The starting design is an antibody Fv that sits across helices and loops of its target, a nitrogenase-associated protein from Pseudomonadota. However plausible they look, all structures and binding effects here are computed, not measured.

Target: MATVHFWGKPGCQTNIRQQAILRAAGHELILHDLLHEAWSPQRLLDFFIDLPVEAWFNMNAPKVKSGEISPDLFDTSSALKAMIAEPILIRRPLIEIGTVRLAGFDAARLETLIGLNGKTVPDTCSASVAGHGGQAK

Starting design: VH: EVKLEESGGGLVQPGGSMKLSCVASRFTLLVKKINWVRQSPEKGLEWVAQIELVFSIIATHYAESVKGRFTISRDDSKSSVYLQMNNLRAEDTGIYYCTGGKLGNWGQGTLVTVSA VL: DIVMTQAAPSVPVTPGESVSISCRSSKSVLGYRRYIDLYWFLQRPGQSPQLLIYRAKFRSSGVPDRFSGSGSGTAFTLRISRVEAEDVGVYYCMQKLDDSATFGAGTKLELK

Here is the predicted structure of the unmutated complex.
Amino acid sequence: MATVHFWGKPGCQTNIRQQAILRAAGHELILHDLLHEAWSPQRLLDFFIDLPVEAWFNMNAPKVKSGEISPDLFDTSSALKAMIAEPILIRRPLIEIGTVRLAGFDAARLETLIGLNGKTVPDTCSASVAGHGGQAK
Amino acid sequence: EVKLEESGGGLVQPGGSMKLSCVASRFTLLVKKINWVRQSPEKGLEWVAQIELVFSIIATHYAESVKGRFTISRDDSKSSVYLQMNNLRAEDTGIYYCTGGKLGNWGQGTLVTVSA
Amino acid sequence: DIVMTQAAPSVPVTPGESVSISCRSSKSVLGYRRYIDLYWFLQRPGQSPQLLIYRAKFRSSGVPDRFSGSGSGTAFTLRISRVEAEDVGVYYCMQKLDDSATFGAGTKLELK
């Protein structure tokens, strides 16, 4: 029904479930390895342009969980530089459908755009807690 | 919240030197970017300098009006950023603020007066 | 070198009105075609600047939704709906480019 480009982490169970939902809804998937993609600042920004910078981050990344990196302290330039240097910081999955680009598995928006047959799944496989002691209050 | 406090301002003669400090309550090794911005009645707000730490690389940037005279630095063990100002001129007079990379956290400012 | 122009040095307003404040840049961001690194600040009398809007359209934490930003390329607008007495002060735009930054001269919002 639609061709969906999906950038994820190989072996991530949440990404596998998201892929299965898309296939069960009849869509063709083209899978990409987010961690080894040749990202540029412009390509990443195309997925993020409608989101605040703190929403661009993988909250489960080790440096975010430990508080070494606090997403709310980044501007656009510093976030893109960090994500190109360490792609694990990039929020997963990144999804491209034609000219539309999404960051994260937004089931409501995907239902509207291409249809999921009413299926939903959490954006992440567990309740993510932003940072340990590094979370700004 | 990140709290920032500037200090080190005062009166100085033209050609003199002064060092400003910016201390952050949570602006430690985890904070990647700090700016200095100054304000005067004649010029309004004027960006002065920036220091950025991306992982292990320190990058500094300066407004053209201060290049060669001002040096920005950091001491992460003291959660501090500094602005060393040399060969000061009357046009450097103003209130100096430090602020975060997103420019959302501002200190109260420290007054620098360059006058004979 | 960027020059940021705020053509109106002051704007009179009656509480409850909506107003728009304009800002124009002499140079668009060339490196990121969809990237707009434009900021709006409010400085109330006797206070430090307060960030209102970043990336042309995103409100900073705690900023009421009656503040909104729009624009692209070289022309930008801050809209304030239902102006309140606490909104008086000087509004500055600022553009970041190539790790440098430039402020506009400011637009003072005054009660009539």

Numbering runs sequentially along each chain, without an antibody scheme. Heavy Lys33, Glu52 and Lys102 form salt bridges with target Asp75, Lys81 and Glu54, respectively, while light Arg34 and Lys57 pair with target Asp46 and Asp50. Among these charges, light Phe58 rests on the target's Asp50–Pro52 loop and heavy Phe55 on target Ala85 and Glu86. Each variant is compared with the parent sequence, meaning the best design so far.

Is binding lost with heavy K102Y and light Y35V?

Result: Yes, predicted binding declines. In the parent, heavy Lys102 in CDR-H3 pairs with target Glu54, and light Tyr35 in CDR-L1 lies against target Leu45. Tyrosine cannot supply the charge, and valine has less reach than a ring. Either could matter, but the variant cannot be placed reliably, so its contacts are unknown.

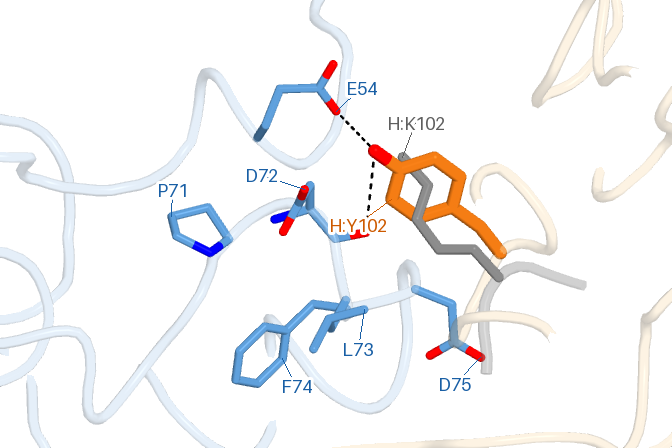
Heavy K102Y near target Glu54 and Pro71–Asp75, with the old side chain gray, the new one orange and target residues blue. Dashes in these pictures mark polar contacts in a single prediction; the text counts only contacts that most of the models share.

Would heavy F55Q with light Y35S and F58H help or hurt the interaction?

Result: Hurt, according to the prediction. The original rings cover target Ala85 and Glu86, Leu45, and the Asp50–Pro52 loop, respectively. Smaller, more polar replacements probably bury these surfaces less well, although the new pose is too uncertain to confirm it.

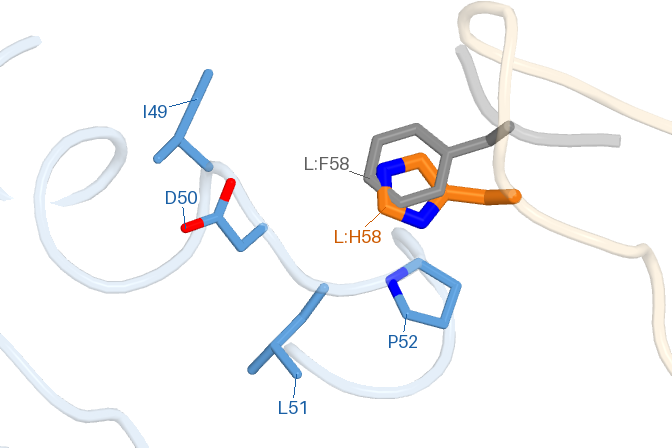
Light F58H beside target Ile49, Asp50, Leu51 and Pro52.

Is binding worse or better with heavy L30V and light Y54F?

Result: Worse, as modelled. Heavy Leu30 in CDR-H1 leans on target Gly67 and Glu68, and light Tyr54, a framework residue, grazes target Pro52–Glu54. One mutation shortens a side chain and the other removes a hydroxyl. With no dependable pose, the cause stays open.

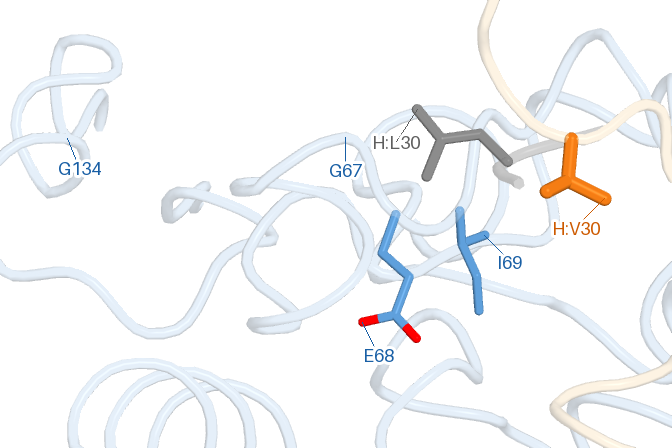
Heavy L30V near target Gly67, Glu68 and Ile69.

Would we regret ordering heavy L30N and K102V with light Y32N?

Result: Probably; predicted binding gets far worse. Valine cannot keep the salt bridge from heavy Lys102 to target Glu54. Polar asparagines replace heavy Leu30, beside target Gly67 and Glu68, and light Tyr32, against target Pro41 and Leu45. Charge pairing and packing may both suffer, but the new arrangement is unresolved.

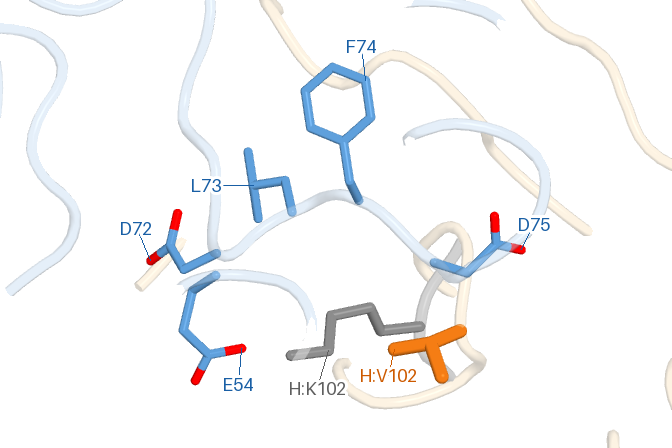
Heavy K102V, laid onto the parent's pose, near target Glu54 and Asp72–Asp75.

Good or bad for binding: heavy L30F with light F58D?

Result: Bad, by a large predicted margin. Aspartate puts a negative charge where light Phe58 lay against target Asp50, which may cause repulsion. Phenylalanine at heavy position 30 also adds bulk by target Gly67 and Glu68. No trustworthy pose is available to test either idea.

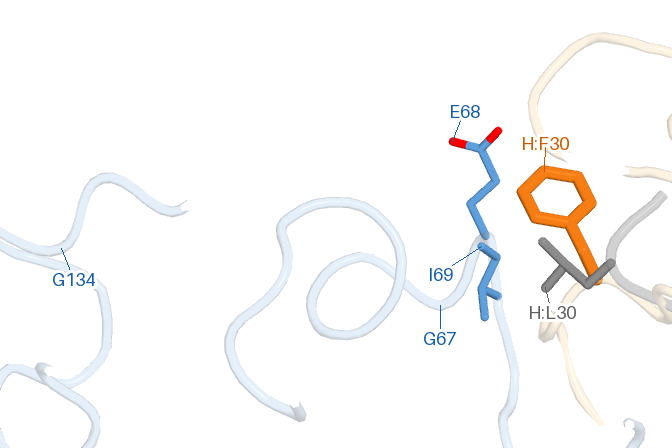
Heavy L30F near target Gly67, Glu68 and Ile69.

Is binding lost with heavy E52K and K102R?

Result: Yes, it is expected to decline, and the starting design remains the parent. Heavy Glu52 in CDR-H2 pairs with target Lys81, so reversing its charge plausibly turns attraction into repulsion. Arginine at heavy position 102 keeps the charge that suits target Glu54, though the variant's placement is uncertain.

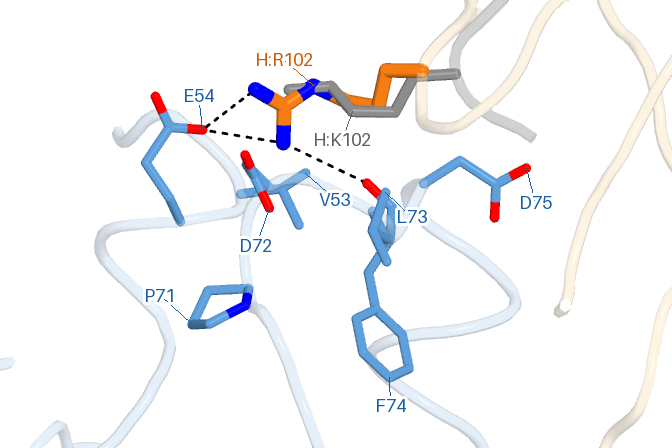
Heavy K102R near target Val53, Glu54 and Pro71–Asp75.

Would heavy T28S with light R33L help or hurt the interaction?

Result: Help, with a large predicted gain, and this becomes the parent sequence. Light Arg33 had no stable contact, whereas leucine settles against target Pro41 and Gln42. Light Arg34 gains a hydrogen bond from its backbone to target Gln42, and light Tyr54 gains one to the backbone of target Val53. Light Tyr32 leaves target Pro41, and heavy Lys32 leaves target Phe74. Heavy position 28 has no lasting contact either way, so nonpolar packing on the helix is the likelier explanation, although the mutations are not tested separately.

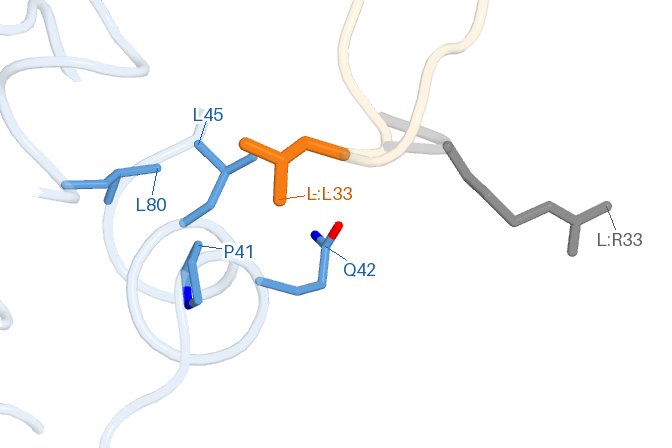
Light R33L, with the old binder laid onto the new pose, near target Pro41, Gln42 and Leu45.

Is binding worse or better with light R55V and F58I?

Result: Worse, by prediction. Light Arg55 in CDR-L2 hydrogen-bonds to target Thr76 and the backbone of target Ile49 and Leu51. Valine has no side-chain donor and only brushes this site. Light Ile58 still meets target Asp50 and Pro52 but misses Leu51, and light Tyr54 loses its bond to target Glu54. New heavy-chain contacts along target Asp72–Phe74 apparently fail to compensate.

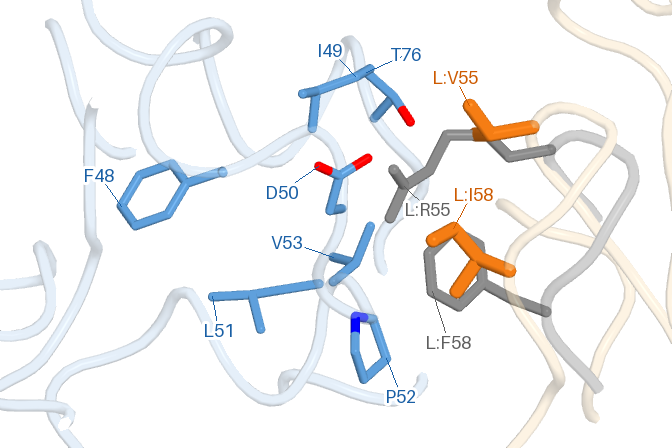
Light F58I and R55V beside target Phe48–Val53 and Thr76.

Would we regret ordering heavy K32I with heavy F55Y?

Result: No, predicted binding improves, and both mutations carry forward. Heavy Tyr55 keeps the ring against target Ala85, adds packing with target Lys63 and Glu86, and hydrogen-bonds to that glutamate. Heavy Ile32, like the lysine before it, makes no consistent contact, but nearby heavy Ser28, Leu30 and Val31 gain contacts with target Glu68, Lys63 and Ile69, respectively. Both the added hydroxyl and a better-seated CDR-H1 may contribute.

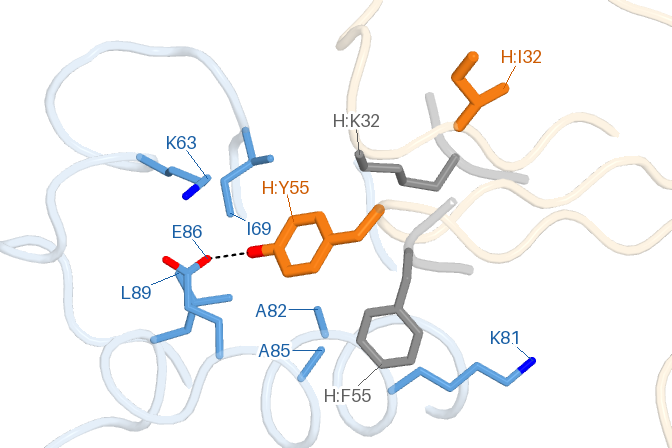
Heavy F55Y and K32I with target Lys63, Ile69, Ala85 and Glu86.

Good or bad for binding: heavy Y55R with light Y54L?

Result: Bad; computed binding falls sharply. Heavy Arg55 retains contact with target Ala85 but gives up Lys63 and Glu86. Light Tyr54 lay against target Pro52 and Val53 and bonded to the Val53 backbone and Glu54, all of which leucine loses. Both sites seem suited to tyrosine's combination of a flat ring and a polar tip.

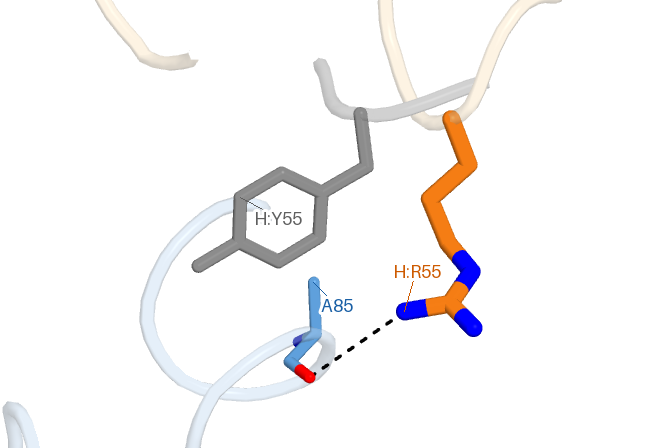
Heavy Y55R beside target Ala85, with the old binder laid onto the new pose.

Is binding lost with heavy V54D and K102R plus light D99N?

Result: No, it is predicted to be roughly preserved, and the parent stays. Heavy Arg102 keeps the salt bridge to target Glu54 and bonds to the backbone of target Pro71 and Phe74. Heavy Asp54 holds target Lys81 but loses Ser78 and Ala82, while light position 99 remains unengaged. CDR-H1 also loses contacts with target Lys63 and Glu68, so gains and losses may cancel.

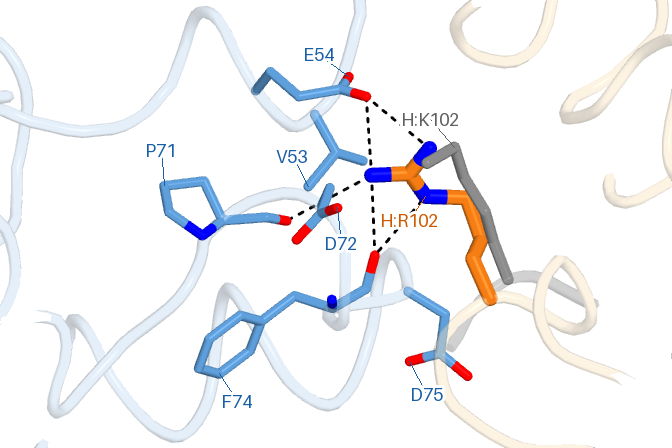
Heavy K102R with target Glu54, Pro71, Phe74 and Asp75.

Would heavy S28R with heavy V54I help or hurt the interaction?

Result: Neither, really, in the prediction, so neither is kept. Heavy Arg28 loses serine's hydrogen bond to the backbone of target Glu68, but the backbone of heavy Leu30 makes one instead. Heavy Ile54 meets target Ser78 and Lys81, though no longer Ala82. These look like even exchanges.

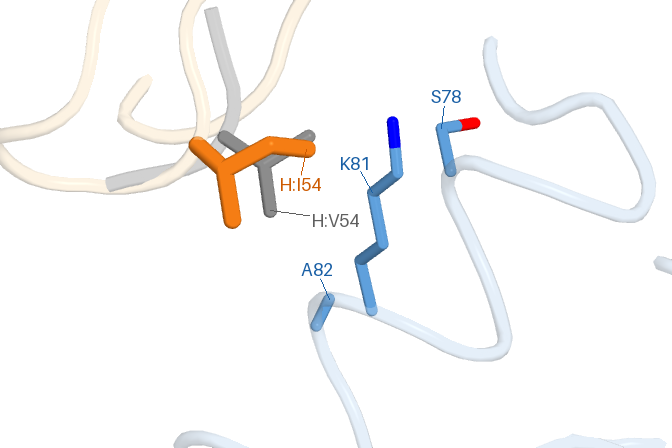
Heavy V54I beside target Ser78, Lys81 and Ala82.

Is binding worse or better with heavy V31F plus light Y32S and S60H?

Result: Better, as computed, and all three enter the parent sequence. Heavy Val31 touched target Ile69 and Phe74; phenylalanine keeps these and extends to Ala82, Ala85 and Glu86. Heavy Val2, Phe27 and Ile32 also gather around target Leu73, though heavy Ser28 loses its bond to target Glu68. Light Ser32 only skims target Gln42, as tyrosine did, and light His60 just reaches target Asp72. Fuller coverage of a largely nonpolar patch is a likely reason, without proof that one mutation is responsible.

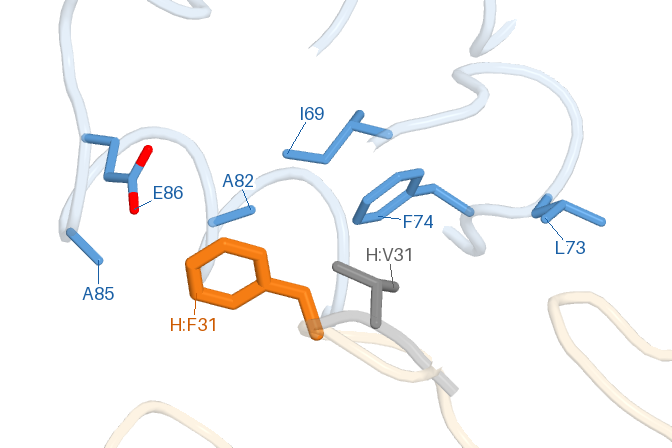
Heavy V31F among target Ile69, Leu73, Phe74, Ala82, Ala85 and Glu86.

Would we regret ordering light Y39K with light D99E?

Result: Not really; expected binding is about unchanged, and the parent is retained. Light Tyr39 had only a glancing contact with target Asp75, which lysine drops. Light Asp99 grazed target Ser77 and Lys81, and glutamate grazes only the serine. Such marginal contacts presumably leave little to lose.

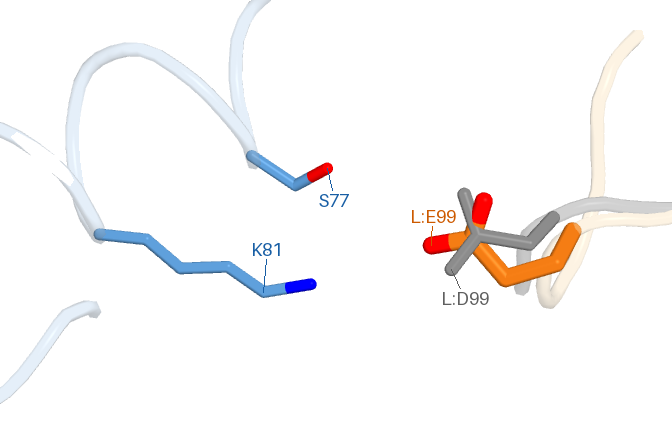
Light D99E near target Ser77 and Lys81.

Good or bad for binding: heavy F31S with light F58M?

Result: Bad, in the prediction. Of the broad patch under heavy Phe31, small, polar serine retains only target Phe74. Light Met58 still covers target Asp50–Pro52. Heavy Lys102 switches its salt bridge from target Asp72 to Glu54, and light Ser61 loses its bond to target Asp72. The missing heavy-chain ring is the clearer suspect, although methionine may also fit less well.

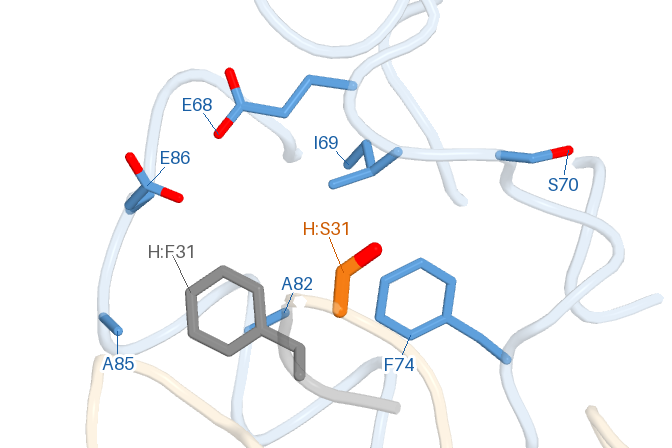
Heavy F31S with target Ile69, Phe74, Ala82, Ala85 and Glu86.

Is binding lost with heavy F31V plus light R34S and Y54V?

Result: Yes, modelled binding declines steeply. Heavy Val31 reaches only target Ile69 and Phe74. Light Ser34 loses arginine's salt bridge to target Asp46 and its hold on Gln42, while light Val54 loses tyrosine's hydrogen bonds to target Val53 and Glu54. The pose shifts, perhaps because separate anchors weaken together.

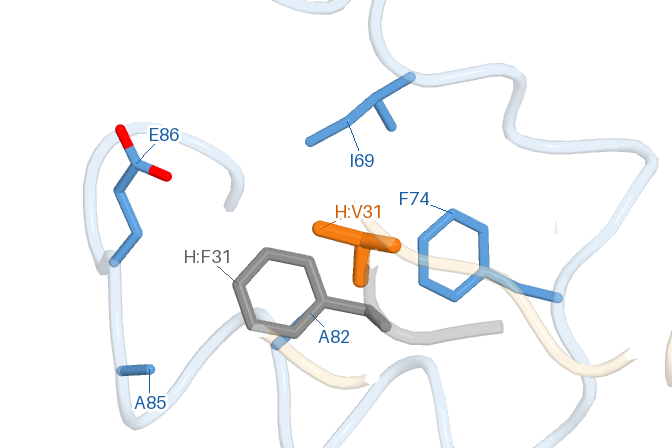
Heavy F31V with target Ile69, Phe74, Ala82, Ala85 and Glu86.

Would light L33R, Y35F and F58Q help or hurt the interaction?

Result: Hurt, with a large predicted loss. Light Arg33 only skims target Gln42, where leucine nestled against both Pro41 and Gln42. Light Gln58 keeps target Pro52 but loses Asp50 and Leu51, and heavy Lys102 again trades target Asp72 for Glu54. Light Phe35 preserves the contacts with target Leu45 and Thr76, so lost packing at light positions 33 and 58 is the more plausible cause.

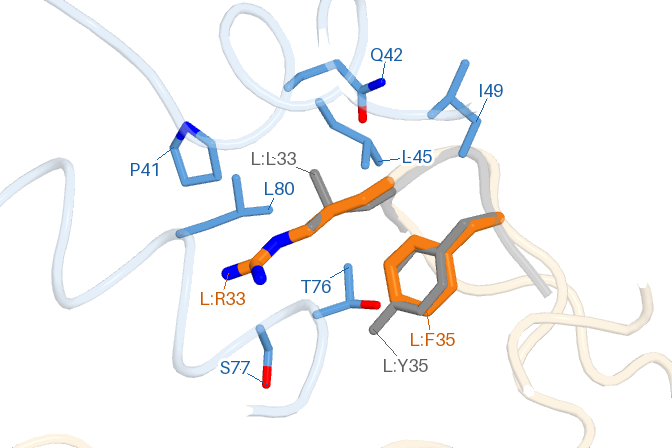
Light Y35F and L33R near target Pro41, Gln42, Leu45 and Thr76.

The best design overall carries heavy T28S, V31F, K32I and F55Y with light Y32S, R33L and S60H. It is predicted to bind far better than the starting design, and its interface is modelled with confidence.

Final design: VH: EVKLEESGGGLVQPGGSMKLSCVASRFSLLFIKINWVRQSPEKGLEWVAQIELVYSIIATHYAESVKGRFTISRDDSKSSVYLQMNNLRAEDTGIYYCTGGKLGNWGQGTLVTVSA VL: DIVMTQAAPSVPVTPGESVSISCRSSKSVLGSLRYIDLYWFLQRPGQSPQLLIYRAKFRHSGVPDRFSGSGSGTAFTLRISRVEAEDVGVYYCMQKLDDSATFGAGTKLELK

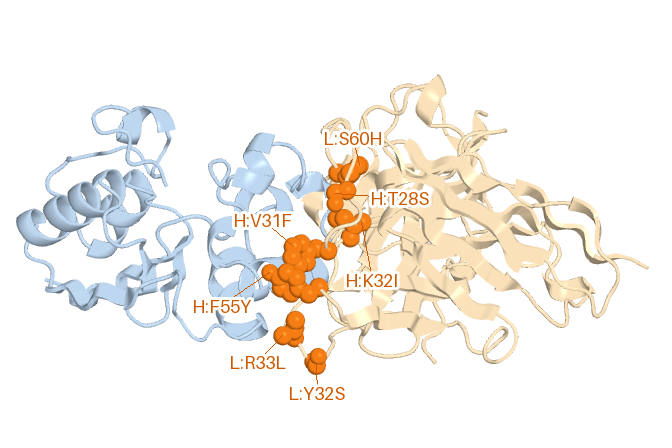
The whole final complex, with the target pale blue, the binder pale orange and side chains that differ from the start as orange spheres.

Against this target, the predictions favor nonpolar packing bordered by hydrogen bonds and complementary charges, though every variant combines mutations and individual roles remain inferences. On the heavy chain, they favor a large ring at position 31 spanning target Ile69, Phe74 and Ala82, nonpolar neighbors around target Leu73, and tyrosine at position 55 by target Ala85 and Glu86. On the light chain, they favor leucine at 33 against target Pro41 and Gln42, a ring at 35 over target Leu45, and phenylalanine at 58 on the target's Asp50–Pro52 loop. Light Tyr54 and Arg55 supply hydrogen bonds to the target backbone.

The target's acidic residues call for positive side chains at heavy 33 and 102 and light 34 and 57, while target Lys81 suits an acid at heavy 52. Heavy 28 and 54 and light 39 and 99 appear more tolerant. The predictions argue against removing or reversing the central paired charges, stripping the hydrogen-bonding groups from light 54 and 55, and replacing well-packed rings or light Leu33 with small, polar or charged side chains.